Nanobody design against a DUF3848 domain-containing protein

The nanobody covered a helical surface of its target, a DUF3848 domain-containing protein from Bacillota. This surface was rich in acidic side chains, interspersed with a histidine, an exposed tryptophan and several aliphatic residues.

Target sequence: MRRELIESYYEEYQRELERFLESDPEMFSLEAEIHHYIEILEPVLRDAGQEMWQALDRIILAKNAMEGIVAKEMYIRGFLDYERLVCEKDNHI

Starting nanobody: QLQLVESGGGLVQAGGSMRLSCAASRNIYFYFIGWHRQAPGKQRELVAKILRDLAEYADSVKGRFTISRDNTKNTVYLQMNSLKVEDTAVYYCAARSIATGFTYWGQGTQVTVSS

Computed backbone of the complex, before any changes:
């Protein structure tokens, strides 16, 4: 399986993933938790000026980017594992 | 899919005011919402963004523009006062998910400031 082909499938799949995550109860609960702690910090961040708010935003962005890298790698590995499992099954049959 | 629709653009004289609206197709409570603009021949630039009550503004618009949200209407506003000819651009609404970082863009609304 060519890596570039798998990567193109990953890009098309992301819209379906977005719809799934928007409806997932655990994702909603974790988002609400993030929101809760932002609410606790909000008075301090407001008084500290927008540079401090920007720093929090940069942390969130970096974490999201790291998760995107992991998700893409796991997606690719799923294809490789399936190919190995199919090939191994055919060899025993 | 989250859809964003901008409205409120048009022609205005320098020194005037205009209010842009960005209506979202669903709840935007967990989104960073922002306004970007693109003048002809220039790169798209951030104008303002908001999460909850935390707002950020580009230096070129501080004191003149105000971003706000109406949680009951899933709508974000950009109040633009003391408009200048250099504010002429297509204005885009953008929403970025806190959870995933996915960004959704509107189609844009033209703002033209005449001298």

All structures and all shifts in binding were computed, and none was checked by experiment. Numbering is sequential along each chain rather than by an antibody scheme, and residues belong to the binder unless marked as the target's.

In the starting model, CDR1 lay against target H35, while CDR2 packed around target W53 and formed salt bridges through K49, R52 and D53. CDR3 reached from target E18 to target D57 and N64. Each candidate was built from and compared with the template, the best design so far, beginning with this one.

Candidate 1. R26Q and Y104N left predicted affinity about the same. Position 26 in CDR1 lost its salt bridge to target E22, and the shorter N104 in CDR3 kept only the hydrogen bond to target E18. These links to target E22 therefore seemed dispensable. The template was kept.

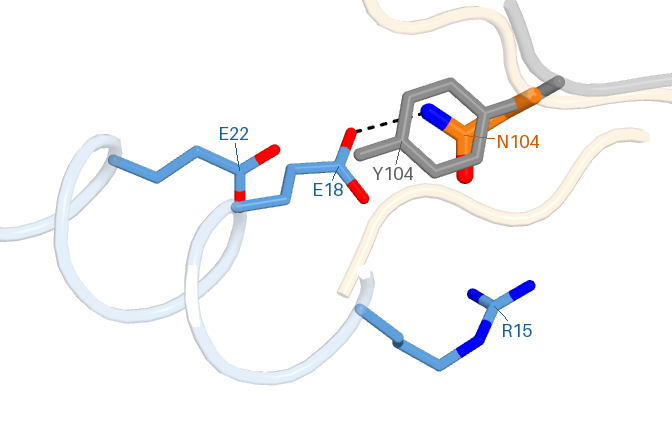
Y104N is shown near target R15, E18 and E22, with the old side chain gray, the new one orange and target residues blue. These views use one predicted model apiece and draw its polar contacts as dashes; a bond that most other predictions lack is treated as absent in the text.

Candidate 2. R52T in CDR2, with I98L and G101L in CDR3, gave a poorer predicted binder and was dropped. R52 had formed salt bridges with target E39 and E42, I98 had rested on target I34, and G101 had only grazed target N64. The new complex could not be modelled reliably, leaving the cause unresolved.

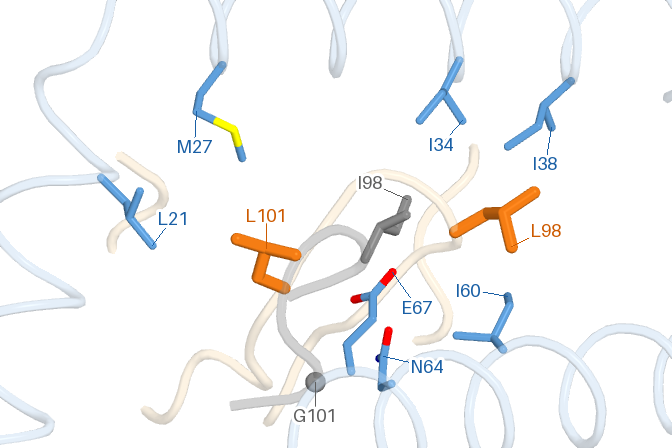
I98L and G101L are shown among target L21, M27, I34, I60 and N64.

Candidate 3. With F30Y and Y31W in CDR1, the nanobody was predicted to bind about as well. Y30 stayed against target H35 and added a backbone hydrogen bond to it, but gave up F30's packing on target F28, E31 and A32. W31 remained peripheral. I98 gained contact with target H35 as Y29 lost it, suggesting an even trade, and the template stood.

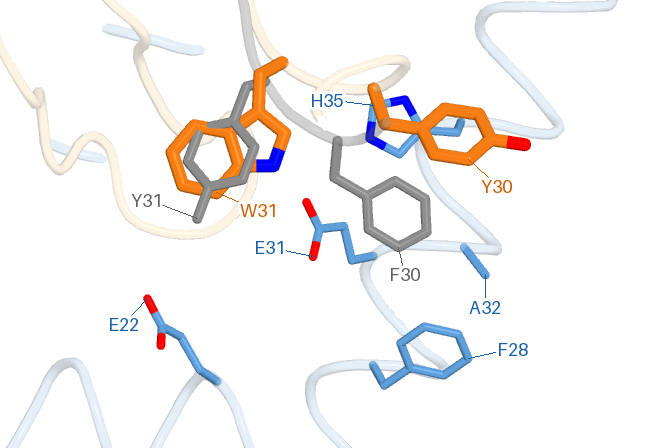
F30Y and Y31W are shown beside target F28, E31, A32 and H35.

Candidate 4. D53R, L54R and A55Q in CDR2 were expected to reduce affinity greatly, and were rejected. D53 had paired with target R46, and L54 had nestled among target E42, L45, R46 and W53, whereas A55 made little contact. No dependable binding geometry emerged, but two arginines near target R46 could plausibly repel it and disrupt the nonpolar packing.

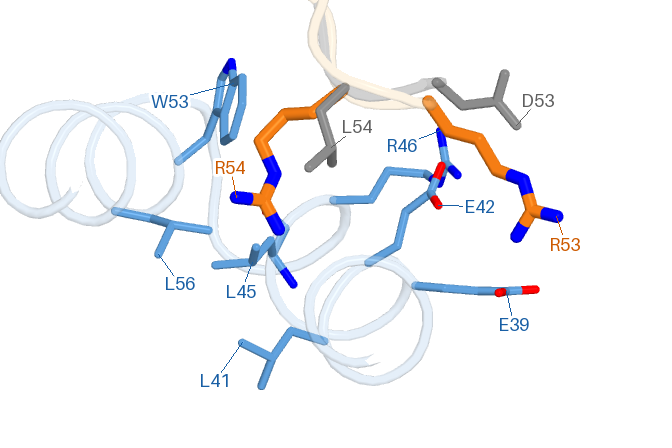
D53R and L54R are overlaid on the template's pose near target E42, L45, R46 and W53.

Candidate 5. L54R with the CDR3 mutation F102G was predicted to bind far worse and was discarded. Its placement was uncertain. Arginine probably suited the hydrophobic patch at target L45 and W53 poorly, but glycine also removed the ring that had leaned on target E18, so either mutation could have contributed.

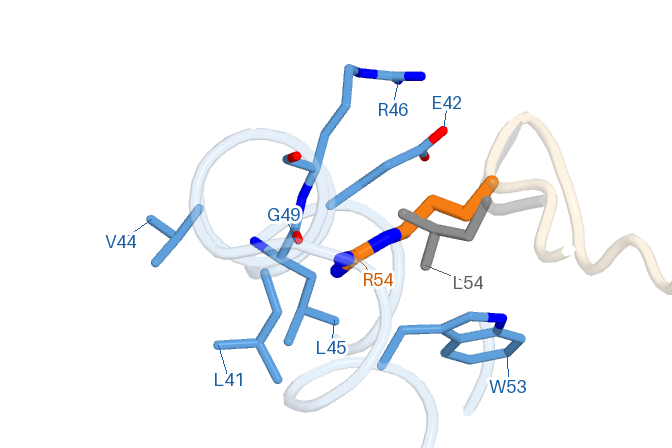
L54R is overlaid on the template's pose near target E42, L45, R46 and W53.

Candidate 6. F32K, R52H and D53Y produced a much poorer predicted binder, which was set aside. F32 in CDR1 had covered target W53, D57 and I60, while R52 and D53 had supplied salt bridges. Losing aromatic packing and charge pairing together was a likely cause, though there was no trustworthy model of the new contacts.

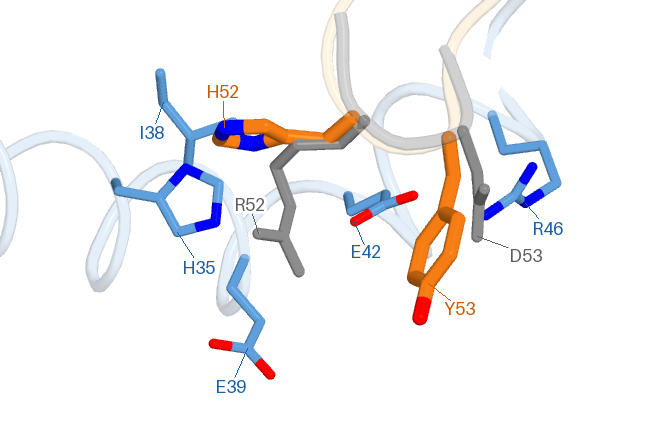
R52H and D53Y are superimposed on the template's pose beside target H35, E39, E42 and R46.

Candidate 7. Y31M and R52S made no appreciable difference to predicted affinity and were not adopted. M31 had no stable contact. S52 replaced the arginine's salt bridges and packing with a hydrogen bond to target E42, and Y29 switched its hydrogen bond from target H35 to target E39. Despite its extensive contacts, R52 appeared replaceable.

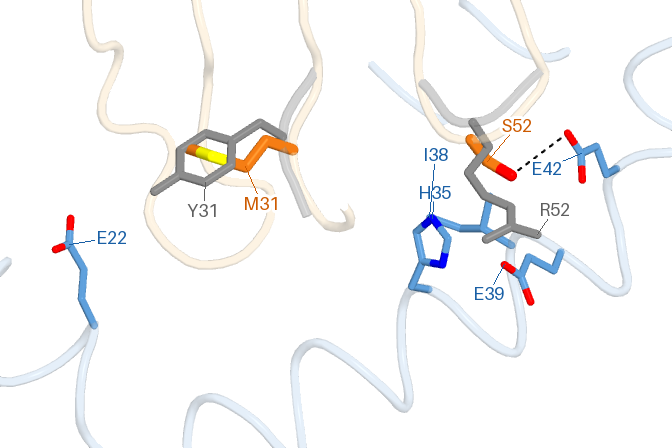
R52S and Y31M are shown with target E22, H35, E39 and E42.

Candidate 8. R52Y and T100L yielded a comparable predicted binder, so the template remained. Tyrosine lost the salt bridges but kept the hydrogen bond to target H35 and lay along target I38, E39 and E42. In CDR3, L100 gained packing on target L21, E22 and M27. The added nonpolar contact may have been offset as L51 left target W53 and I98 left target I34.

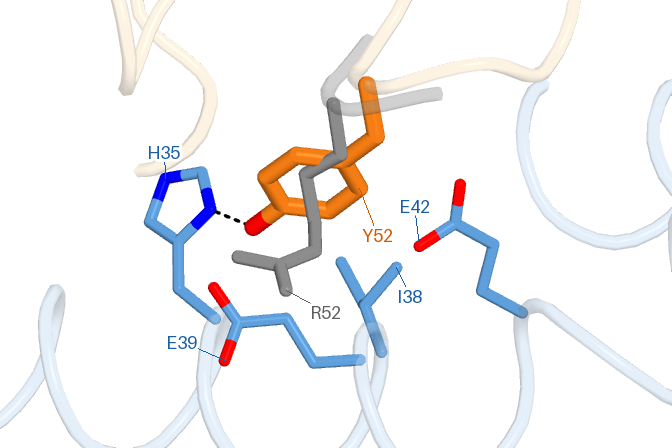
R52Y is shown against target H35, I38, E39 and E42.

Candidate 9. After D53T and A99V, predicted affinity decreased sharply, and neither was kept. Threonine lacked the charge that had paired D53 with target R46, and branched valine may have crowded the spot where A99 in CDR3 met target E31. The complex was too uncertain to distinguish these explanations.

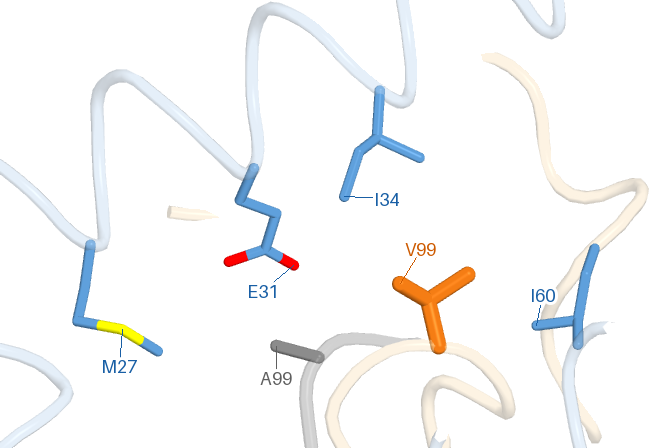
A99V is shown near target M27, E31, I34 and I60.

Candidate 10. The combination of D53N, G101L and F102N was expected to be a weaker binder and was dropped. Asparagine preserved the size of D53 but could not form its salt bridge to target R46. CDR3 also lost a flexible glycine and the ring against target E18. Without a reliable pose, no single mutation could be blamed.

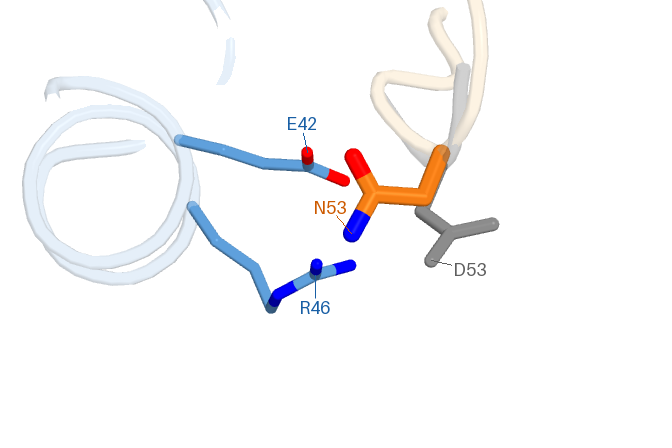
D53N is laid onto the template's pose beside target E42 and R46.

Candidate 11. A55T and E56D in CDR2 left predicted binding essentially unchanged. T55 gained a backbone hydrogen bond to target W53, and D56 hydrogen-bonded to target Q50 while retaining target Q54. Y29 and R52 lost their hydrogen bonds to target H35, perhaps cancelling these gains. The template was retained.

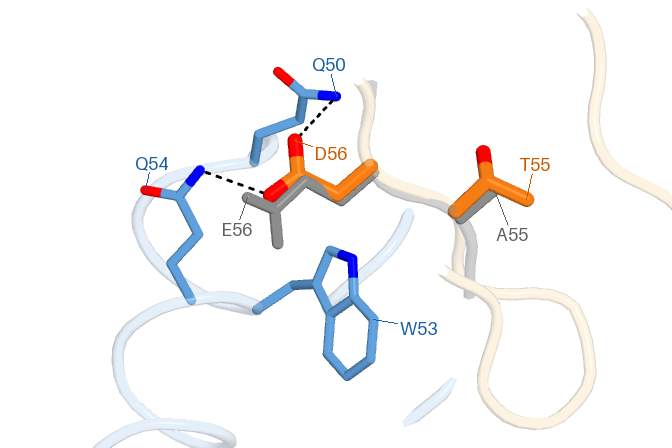
E56D and A55T are shown with target Q50, W53 and Q54.

Candidate 12. R52E and D53Y were expected to reduce affinity and were not carried forward. The new contacts could not be established. Glutamate put a negative charge where arginine had paired with target E39 and E42, plausibly causing repulsion, while tyrosine removed the acidic partner of target R46.

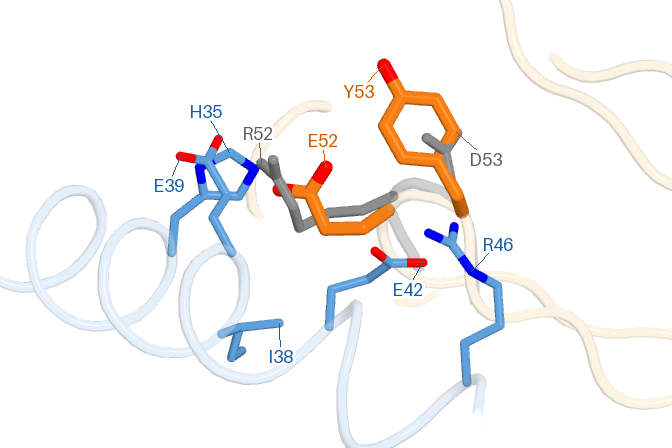
R52E and D53Y are shown near target H35, E39, E42 and R46.

Candidate 13. With R52G, L54F and F102Y, the nanobody was predicted to bind worse, and the template stood. Glycine removed the side chain spanning target H35 to E42, and phenylalanine may have fitted the leucine's site poorly despite being hydrophobic. Position 102, previously against target E18, stayed aromatic. No convincing pose was available to test this reading.

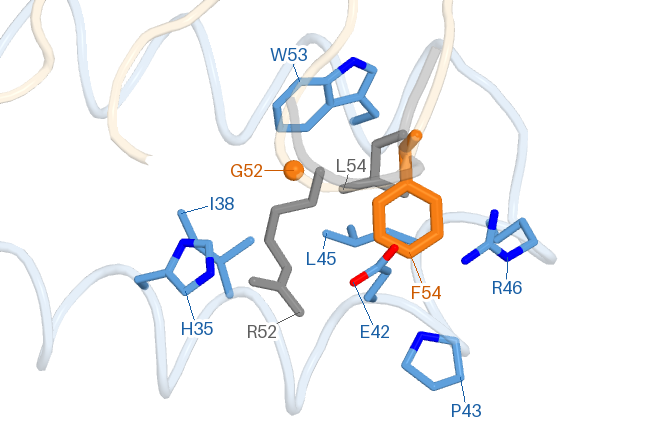
L54F and R52G are overlaid on the template's pose near target I38, E42, L45 and W53.

Candidate 14. R52L and S97F made a far poorer predicted binder, which was rejected. Leucine could not reproduce the polar contacts of R52, and a bulky ring replaced a CDR3 serine that had just brushed target E31 and N64. Since position 52 had tolerated uncharged residues, S97F was a suspect, but it was not tested alone and the binding geometry was unresolved.

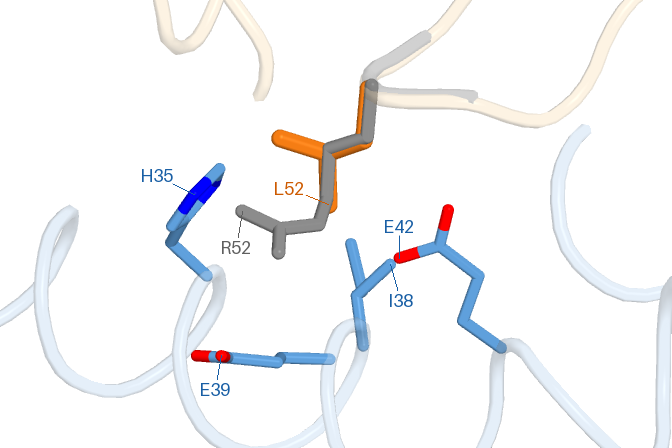
R52L is superimposed on the template's pose beside target H35, I38, E39 and E42.

Candidate 15. With F30R and A55T, predicted affinity increased, and this candidate became the template. R30 preserved the packing on target F28, E31, A32 and H35 and added a backbone hydrogen bond to that histidine, while T55 remained marginal. I98 gained packing on target I60, though Y29 lost hold of target H35. Arginine may have helped by combining a long packing surface with positive charge near target E31, but its effect was not isolated.

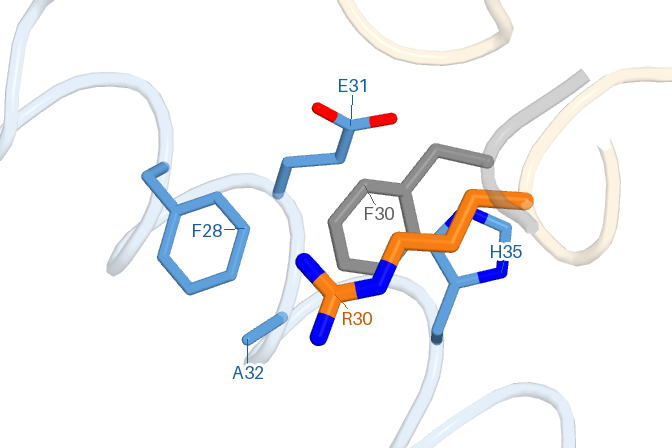
F30R is shown against target F28, E31, A32 and H35.

Candidate 16. Y57W, S97R and F102Y were expected to enhance affinity greatly, and all were carried into the template. Where S97 had made little contact, R97 formed salt bridges with target E18 and E31 and lay against target E22. W57 in CDR2 kept the backbone hydrogen bond to target Q50, and Y102 stayed on target E18 but left target L21. Y29 also gained a hydrogen bond to target E39. A long cation reaching the acidic cluster seemed the likeliest explanation, although the aromatic mutations may have contributed.

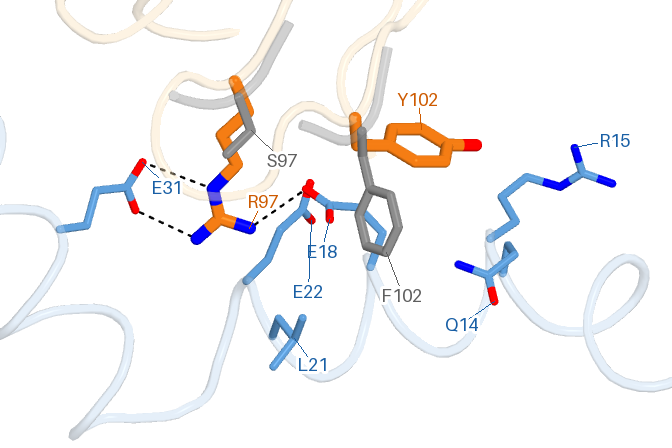
S97R and F102Y are shown among target Q14, R15, E18, E22 and E31.

Candidate 17. F32M and E56N gave a better predicted binder, and both were kept. M32 retained the packing on target W53 but not on target D57. E56 had engaged target W53 and Q54, whereas N56 hydrogen-bonded to target W53 and to both the side chain and backbone of target Q50. K49 picked up a hydrogen bond to target Q54. A neutral amide, able to donate and accept hydrogen bonds, may have suited this polar edge, but the two mutations were not separated.

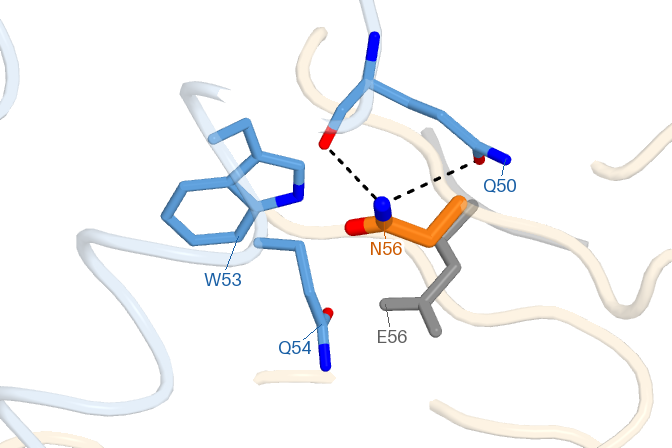
E56N is shown beside target Q50, W53 and Q54.

Candidate 17 was the best design overall and was predicted to bind far better than the starting nanobody, with a confidently modelled interface. It carried F30R, F32M, A55T, E56N, Y57W, S97R and F102Y.

Final nanobody: QLQLVESGGGLVQAGGSMRLSCAASRNIYRYMIGWHRQAPGKQRELVAKILRDLTNWADSVKGRFTISRDNTKNTVYLQMNSLKVEDTAVYYCAARRIATGYTYWGQGTQVTVSS

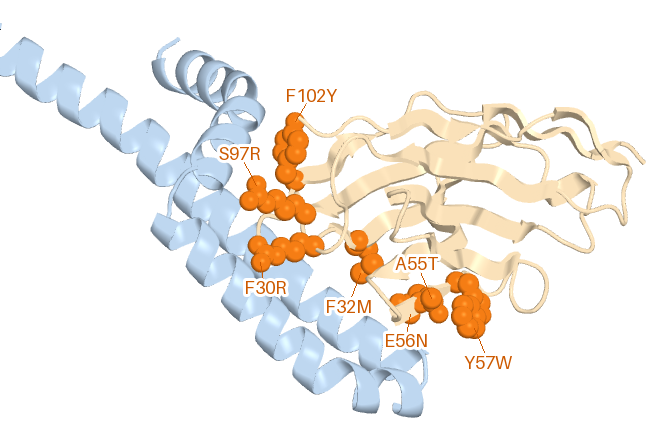
The whole final complex is shown with the target pale blue, the binder pale orange and the side chains that differ from the start as orange spheres.

The predictions favored a binder that met this acidic surface with long, positively charged side chains. In the final model, R97 paired with target E18, E22 and E31, R30 packed beside target E31, and K49 and R96 paired with target D57. Around target W53, the preferred arrangement combined nonpolar M32, L51 and L54 with a neutral hydrogen-bonding residue at 56. Aromatic residues at 57 and 102 lay against target Q50 and E18, respectively, and I98 packed on target H35 and I60.

The predictions also favored keeping D53 opposite target R46 and leucine at 54. Every candidate that replaced either was predicted to bind worse, although each carried other mutations too. With the same caveat, the substitutions to avoid included lysine at 32, glutamate at 52, phenylalanine at 97, valine at 99 and leucine at 101. Positions 26, 31, 100 and 104 appeared more forgiving, and position 52 accepted serine or tyrosine, so a residue's many modelled contacts did not by themselves make it essential.